Our target is an RDD family protein from Oceanobacillus, possibly a single domain of it: MHDITKKRVKAYLIDLAVSTTVSLITESLLQKKFKSPAYYNLVHPTLIQWSLEYAQLKCEGRTLGYKQAGLKLESTNGEKLTSSQILKRMAYRDSIGAFSYFKNREKFEGPSGSQFPYERSAGVKVREV

Our starting binder is a nanobody, numbered sequentially along its chain: QVQLQESGGGLVQAGGSLRLSCTASGRTFSTSAMGWFRQAPGKEREFVATVLWSGTPMDYADSVKGRFTISRDNAKNTVYLQMNSLKPEDTAVYYCAAKPGLGLPLGPFGLYWGQGTQVTVSS

The two are predicted to dock like this:
Amino acid sequence: MHDITKKRVKAYLIDLAVSTTVSLITESLLQKKFKSPAYYNLVHPTLIQWSLEYAQLKCEGRTLGYKQAGLKLESTNGEKLTSSQILKRMAYRDSIGAFSYFKNREKFEGPSGSQFPYERSAGVKVREV
Amino acid sequence: QVQLQESGGGLVQAGGSLRLSCTASGRTFSTSAMGWFRQAPGKEREFVATVLWSGTPMDYADSVKGRFTISRDNAKNTVYLQMNSLKPEDTAVYYCAAKPGLGLPLGPFGLYWGQGTQVTVSS
């Protein structure tokens, strides 16, 4: 496992803790007016996670977990990250990403660990800072 | 929890066809993707095909392109693998896999797995 991949795992765990905390707080507030166990169990956590991830990446190319782990998401063409690149990365990761991992574990990280398959598809890379 | 149950395996002559089915049950709001893997005796598990929740096939292994077709019926929470022009090298245990949809973290690369169904292609 590349050192950058270890940093990605650290960042993932930090971002998970943040999104879970925000999800629980916002759920507590929303349940005062909207009561749907299906929504809070199946939709709300992912909606919070994606919203937080999108906003942070669009703003700085770094989630809080990325900042703590010394990582940054960048476009491979040297330009600013676009909304399309960010959304495409999230959609691929959370749909077929696991199938890509199990399809070819040896090539999943690539030569350097800077581009997983869903990052190659979206035209982005993760860099150490 | 999501449970996956495969069916449709069996013995078939080379050149024949089989249709595998896999039904998802449990606390599934939806699955964002479903797919098939296979494991032949003495070999590592091999990717076969993946389909999105929309029914759009996303990928096939090169060894099965043109012969296998993946599809799904969301009303039945079922994915299908139509296997045509079967060859003896397609003999394997076929495993259904599913990525849960919104709301349930399984880890970034977690899948639910079925218990497998045996497909044997005789020459």
């Amino acid at each position: 496992m590349h050192d950058i991949t270890k940093k990605r795992v650290k960042a993932y765990l930090i971002d998970l803790a943040v999104s879970t905390t925000v999800s629980l707080i916002t759920e507590s507030l929303l349940q005062k007016k909207f009561k749907s166990p299906a929504y809070y169990n199946l939709v709300h956590p992912t909606l919070i996670q994606w919203s937080l991830e999108y906003a942070q990446l669009k703003c700085e190319g770094r989630t809080l977990g990325y900042k703590q782990a010394g990582l940054k998401l960048e476009s491979t063409n040297g330009e600013k990250l676009t909304s399309s690149q960010i959304l495409k990365r999230m959609a691929y990761r959370d749909s077929i990403g696991a199938f890509s991992y199990f399809k070819n574990r040896e090539k999943f990280e690539g030569p350097s660990g800077s581009q997983f398959p869903y990052e190659r598809s979206a035209g982005v890379k993760v860099r150490e800072v | 929890q999501v449970q996956l149950q495969e069916s449709g395996g069996g013995l078939v002559q080379a050149g024949g066809s089989l249709r595998l089915s896999c039904t998802a049950s449990g606390r599934t709001f939806s699955t964002s993707a479903m797919g098939w893997f296979r494991q032949a005796p003495g070999k590592e598990r091999e990717f076969v095909a993946t389909v999105l929740w929309s029914g759009t096939p996303m990928d096939y292994a090169d060894s099965v392109k043109g012969r296998f077709t993946i599809s799904r019926d969301n009303a039945k929470n079922t994915v299908y693998l139509q296997m045509n022009s079967l060859k003896p090298e397609d003999t394997a245990v076929y495993y259904c896999a599913a990525k849960p949809g919104l709301g349930l973290p399984l880890g970034p690369f977690g899948l639910y797995w079925g218990q497998g169904t045996q497909v044997t292609v005789s020459s």

The site is largely helical. The nanobody's framework and CDR loops surround target I96, A98, F99 and F102, while CDR3 also reaches target Y12, L42 and T46. Every structure and binding effect you will see is computed, and none is measured. Each candidate builds on the best design so far, the incumbent.

## Candidate 1

We begin in CDR3 with A97L and L111I, and the candidate is predicted to bind far worse. Binder A97 rests against target F99, while L111 covers target A98, F99 and F102. Leucine may overfill the alanine's space, but the new model is too uncertain to show contacts. We keep the starting design.

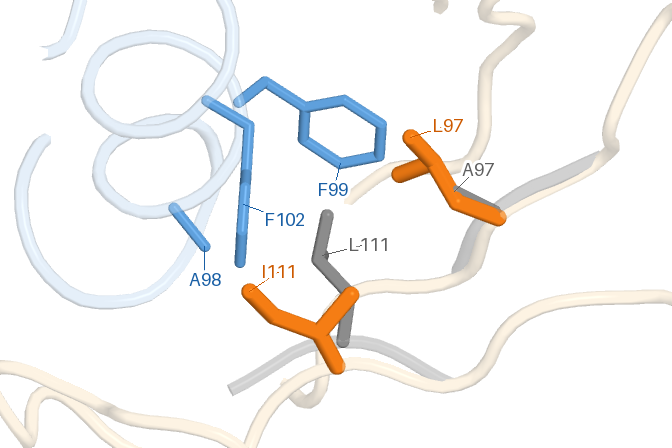
A97L and L111I are overlaid on the earlier pose, with old side chains gray, new ones orange, and target A98, F99 and F102 blue. Here and below, any dashes link polar atoms that lie close in one sampled model; the text goes by what most predictions agree on, which may be fewer bonds.

## Candidate 2

With R27K in CDR1 and L104F in CDR3, predicted binding is about the same. Binder R27 grazes target N41 and L42, and binder L104 leans on that same leucine. Neither new residue holds a steady contact, suggesting that the old ones contribute little. The incumbent stays.

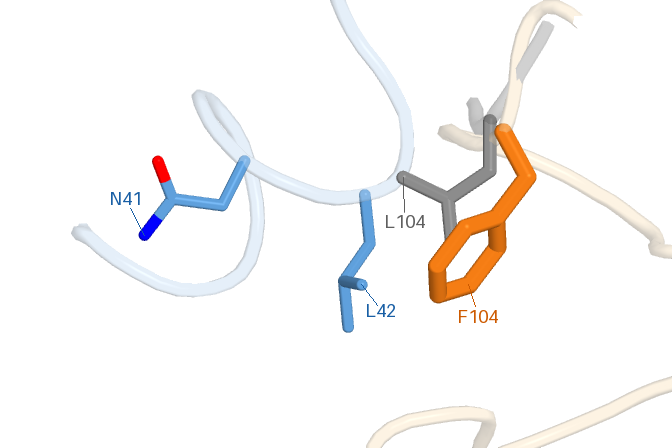
L104F appears with target N41 and L42.

## Candidate 3

Now take one replacement per loop: F29G, D59F and P108L. This is predicted to bind far worse. Binder F29 and P108 meet target L42 and Y12, respectively, and binder D59 forms a salt bridge with target K103. Phenylalanine cannot supply that charge pair, one possible reason no reliable pose emerges.

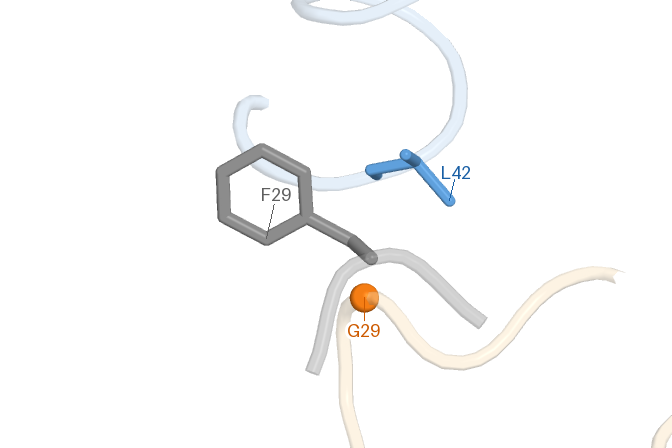
F29G is overlaid on the earlier pose beside target L42.

## Candidate 4

G103S and L111R, both in CDR3, give a candidate predicted to bind far worse. The backbone of binder G103 hydrogen-bonds to target L42 and T46, a geometry serine might strain. Arginine, meanwhile, would bring charge against target F99 and F102. Without a dependable model, both explanations stay open.

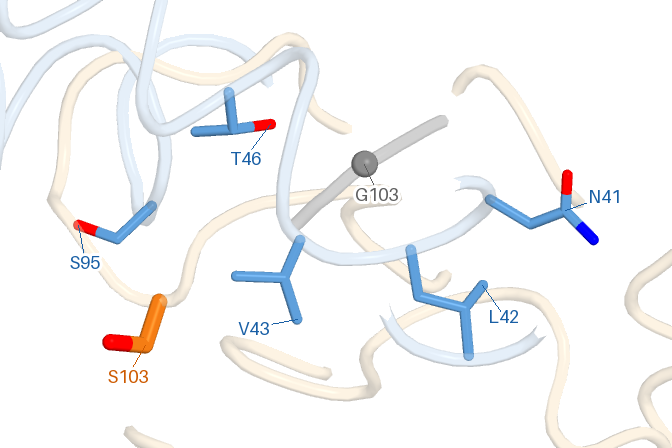
G103S is placed in the earlier pose near target L42, V43 and T46.

## Candidate 5

What about S32Y and A33L in CDR1? The prediction is far worse binding. Binder S32 hydrogen-bonds to the backbone of target D94, and A33 fits against target S95 and F99. Bulkier side chains plausibly prevent this close approach, though their positions are unresolved.

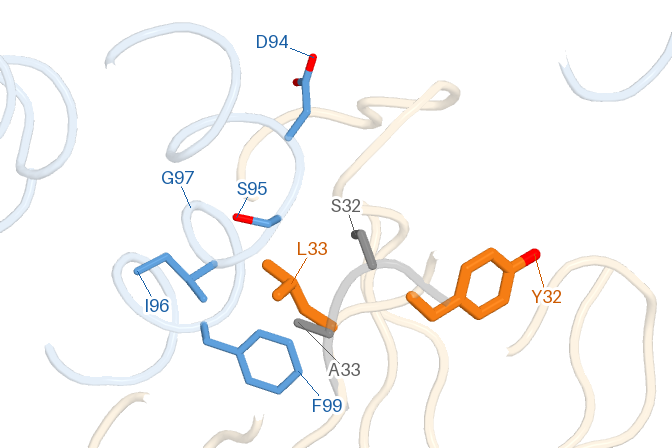
S32Y and A33L are overlaid on the earlier pose by target D94, S95 and F99.

## Candidate 6

Next come G35N, D59W and L102Y, one in each loop, and the nanobody is predicted to bind far worse. Binder G35 skims target F99, and L102 lies against target T46. Crowding at 35 or losing the salt bridge at 59 could be responsible, but we have no trustworthy pose to check.

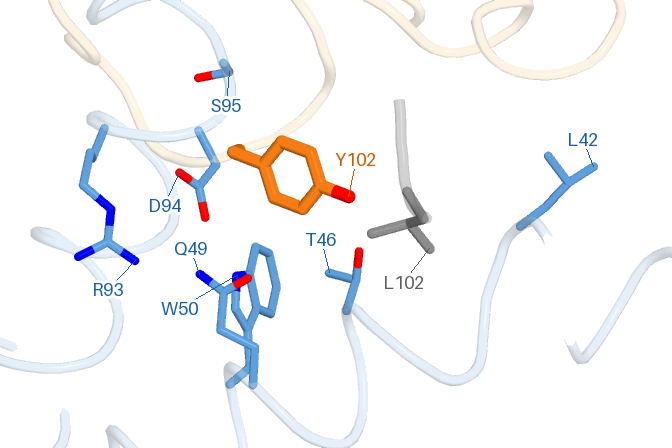
L102Y is set in the earlier pose with target L42, T46, W50 and D94.

## Candidate 7

Pair L52Y in CDR2 with L102M in CDR3, and predicted binding is far worse. Binder L52 only brushes target S95 and I96, while L102 contacts target T46. The candidate cannot be placed reliably, and those modest contacts do not explain so large a loss.

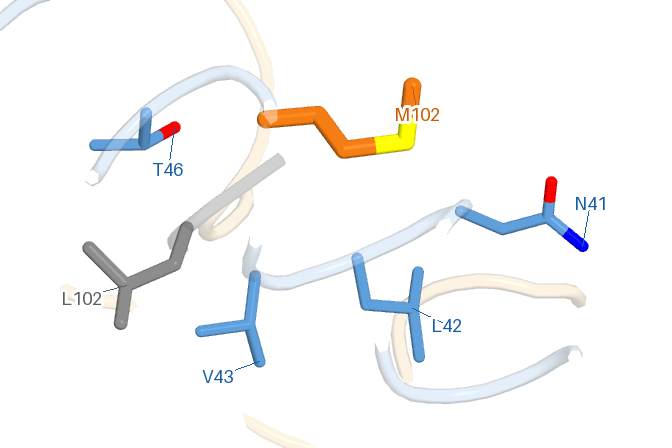
L102M is overlaid on the earlier pose near target L42, V43 and T46.

## Candidate 8

Here A33S and G35V in CDR1 join F109I in CDR3. The combination is predicted to bind far worse. Binder F109 nestles among target G97, A98, Y101, F108, F116 and Y118, an aromatic-rich pocket that isoleucine may fill poorly. The CDR1 replacements also add polarity and bulk beside target F99, and no clear pose results.

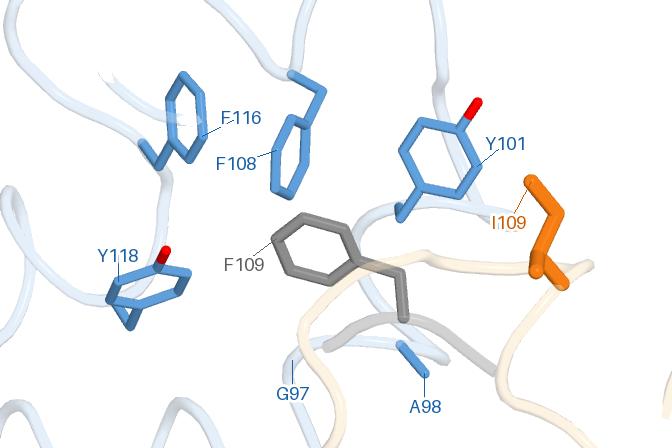
F109I is shown in the earlier pose among target Y101, F108, F116 and Y118.

## Candidate 9

Combining G35L in CDR1 with F109M in CDR3 makes predicted binding far worse. Methionine is hydrophobic but offers the target pocket no flat ring, and leucine may crowd target F99 where glycine just reaches it. With the new contacts uncertain, we cannot divide the blame.

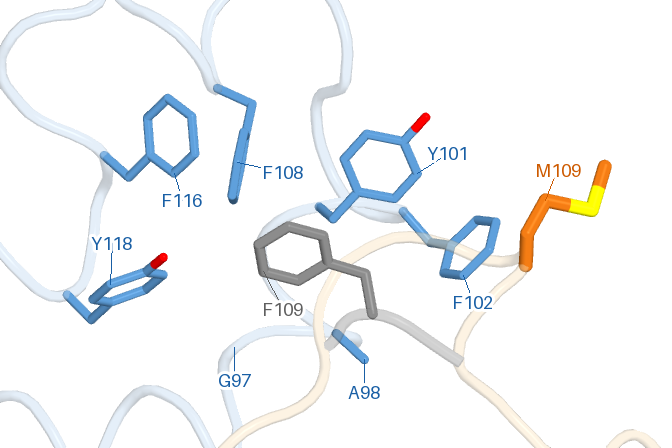
F109M is laid onto the earlier pose with target Y101, F102, F108 and Y118.

## Candidate 10

We try T50V in CDR2 and A97F in CDR3, and this is predicted to bind far worse. Both original residues touch target F99, with T50 also meeting target I96. Valine is about threonine's size, so I would suspect the much bulkier phenylalanine, although no firm pose confirms it.

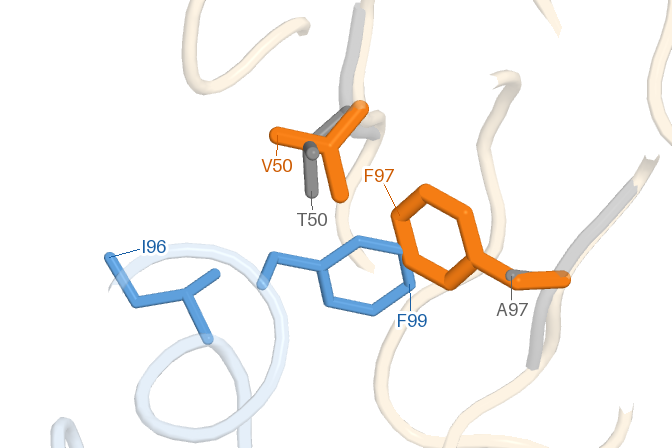
T50V and A97F are overlaid on the earlier pose beside target I96 and F99.

## Candidate 11

Three CDR3 replacements, A98K, L102I and F109M, yield far worse predicted binding. Binder A98 lightly touches target F99, binder L102 meets target T46, and binder F109 fills the aromatic pocket. The new arrangement is unclear, and added charge, altered branching or the missing ring could each contribute.

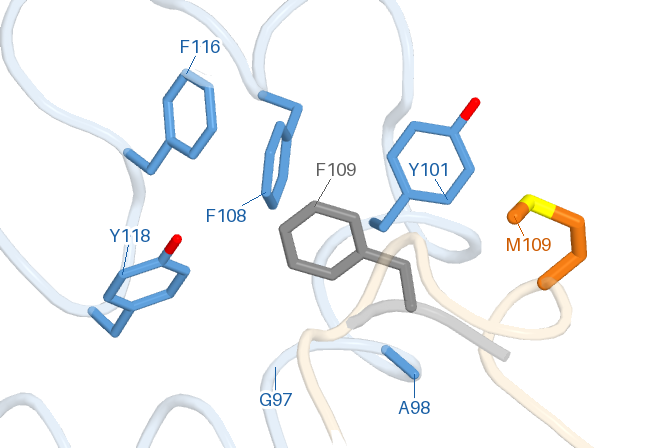
F109M appears in the earlier pose among target Y101, F108, F116 and Y118.

## Candidate 12

Consider T50S and L52Q in CDR2 with F109Y in CDR3: the candidate is predicted to bind far worse. The first two reduce hydrophobic surface near target I96. Tyrosine keeps the ring but adds a hydroxyl that the pocket may not accommodate. These are inferences, since the model finds no convincing placement.

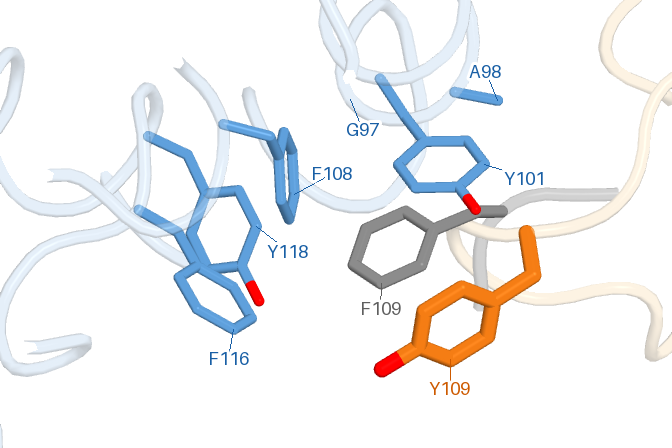
F109Y is overlaid on the earlier pose with target Y101, F108, F116 and Y118.

## Candidate 13

R27L in CDR1 comes with P108Q and G110F in CDR3, and the design is predicted to bind worse. Binder R27 and G110 make only glancing contacts, while P108 rests on target Y12. Replacing proline and glycine may reshape the loop around binder F109, though the pose is uncertain. The starting design remains the incumbent.

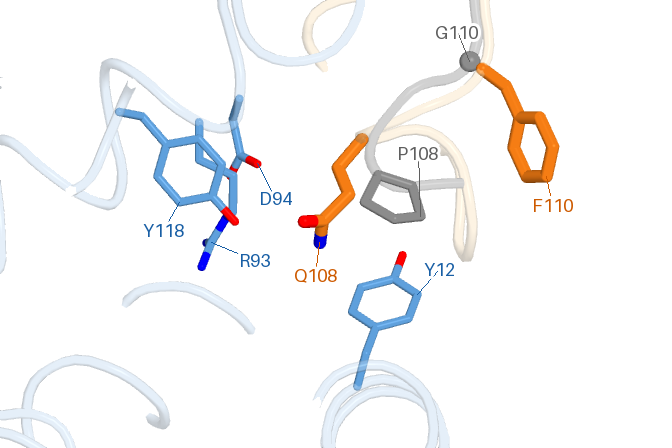
P108Q and G110F appear with target Y12, R93, D94 and Y118.

## Candidate 14

Now take F29V in CDR1 and G101T in CDR3. This is predicted to bind better. Binder V29 gives up phenylalanine's contact with target L42, while T101 just reaches target W50, where glycine has no steady partner. Those contacts hardly explain the gain. Both replacements enter the incumbent.

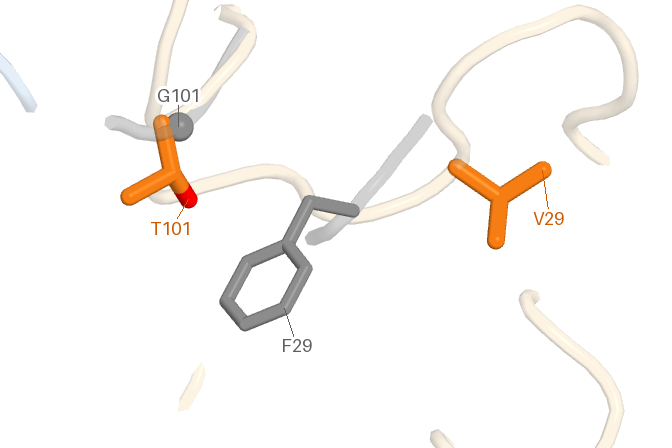
F29V and G101T are shown with the old binder laid onto the new pose and no target residue close enough to draw.

## Candidate 15

Add A33R in CDR1 and G107L in CDR3, and predicted binding becomes far worse. Binder G107 only grazes target Y12, but A33 is tucked against target S95 and F99, where a long, charged arginine probably fits poorly. No reliable pose is found, and we keep neither replacement.

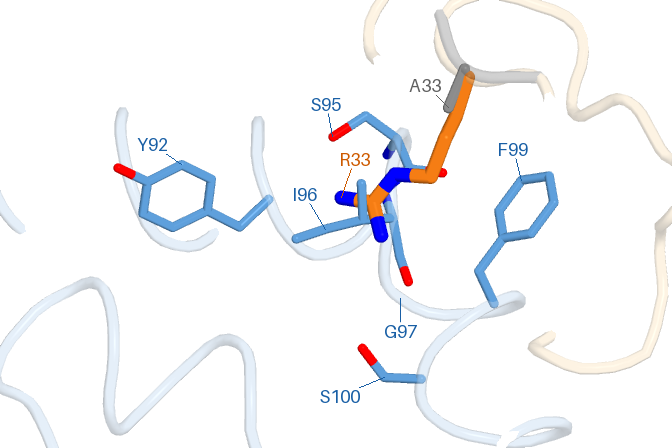
A33R is placed in the earlier pose near target S95, I96 and F99.

## Candidate 16

What about L104M and G107K in CDR3? The candidate is predicted to bind better. In the incumbent, binder L104 now rests on target P45; methionine instead brushes target Y12. Binder K107 loses glycine's faint contact with that tyrosine, but the backbone of binder P105 gains a hydrogen bond to it. A shift in the loop may therefore explain the benefit. We carry both forward.

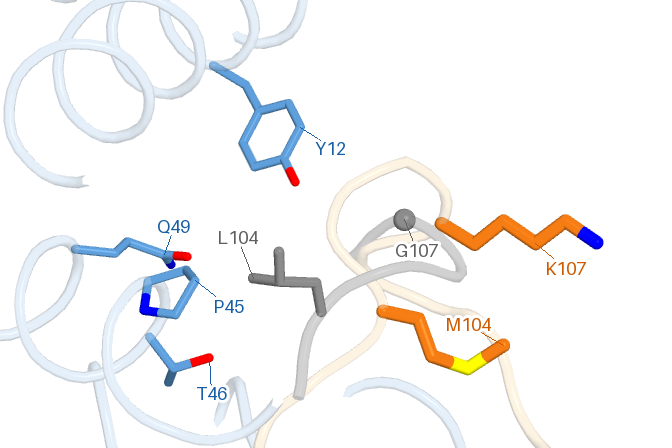
L104M and G107K appear with target Y12, P45, T46 and Q49.

## Candidate 17

R27E, M58K and L102Y, one per loop, give better predicted binding. Binder position 27 trades a light touch on target L42 for one on A38, and binder K58 keeps methionine's contact with target I96.

Binder Y102 covers target L42, V43 and T46 as leucine does, and adds target W50. The backbone hydrogen bond to target T46 passes from binder position 102 to G103. The ring's broader packing is a plausible cause, though it is not isolated. Candidate 6 also carries L102Y, so the accompanying residues seem to matter. All three replacements join the incumbent.

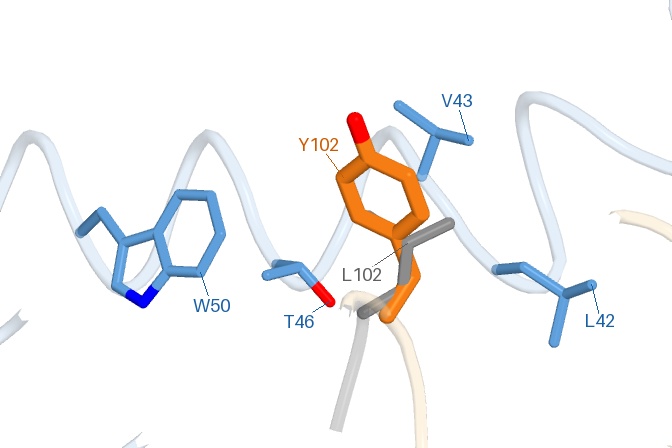
L102Y is shown with target L42, V43, T46 and W50.

## Candidate 18

With G35Q in CDR1 and Y102F in CDR3, the nanobody is predicted to bind far worse. Phenylalanine retains the ring that meets target L42, V43, T46 and W50, whereas glutamine adds bulk beside target F99. I suspect the glutamine, since every candidate replacing binder G35 fares badly, but without a dependable pose the lost hydroxyl cannot be excluded. The incumbent stays.

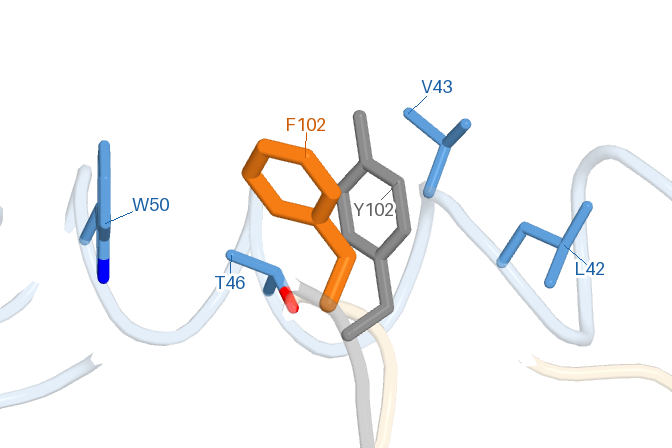
Y102F is shown with target L42, V43, T46 and W50.

## The design and its lessons

Our best design is candidate 17: QVQLQESGGGLVQAGGSLRLSCTASGETVSTSAMGWFRQAPGKEREFVATVLWSGTPKDYADSVKGRFTISRDNAKNTVYLQMNSLKPEDTAVYYCAAKPTYGMPLKPFGLYWGQGTQVTVSS

It carries R27E, F29V, M58K, G101T, L102Y, L104M and G107K. It is predicted to bind far better than the start, with moderate confidence in the modelled interface.

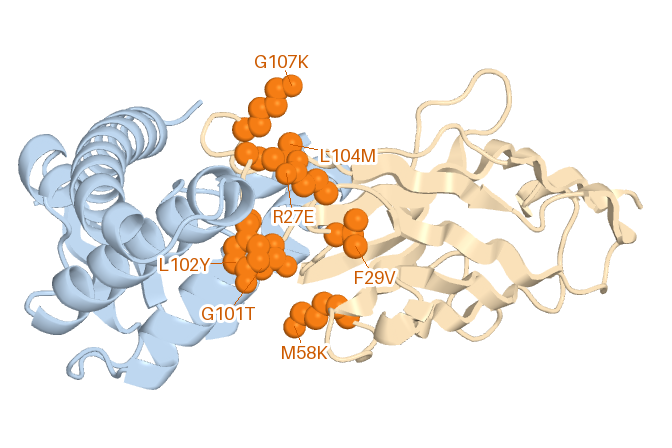
The final complex shows the target in pale blue, the binder in pale orange and the side chains changed from the start as orange spheres.

So what does this target want? Replacements always come in groups here, so lessons about single positions are inferences. The predictions favor a close hydrophobic fit around target F99 and F102: small binder residues A33, G35 and A97, alongside the larger F37, L111 and W113. They favor phenylalanine at binder 109 for the aromatic pocket, and keeping the polar links from binder S32 to target D94 and binder D59 to target K103.

The room for predicted improvement seems to lie mainly in CDR3 positions 101 to 107. There, the favored design spreads a tyrosine from binder 102 across target L42, V43, T46 and W50, with backbone hydrogen bonds from binder G103 and P105 to target T46 and Y12. The predictions argue against enlarging binder 33, 35 or 97, putting charge at 111, removing the acid at 59, or exchanging the phenylalanine at 109.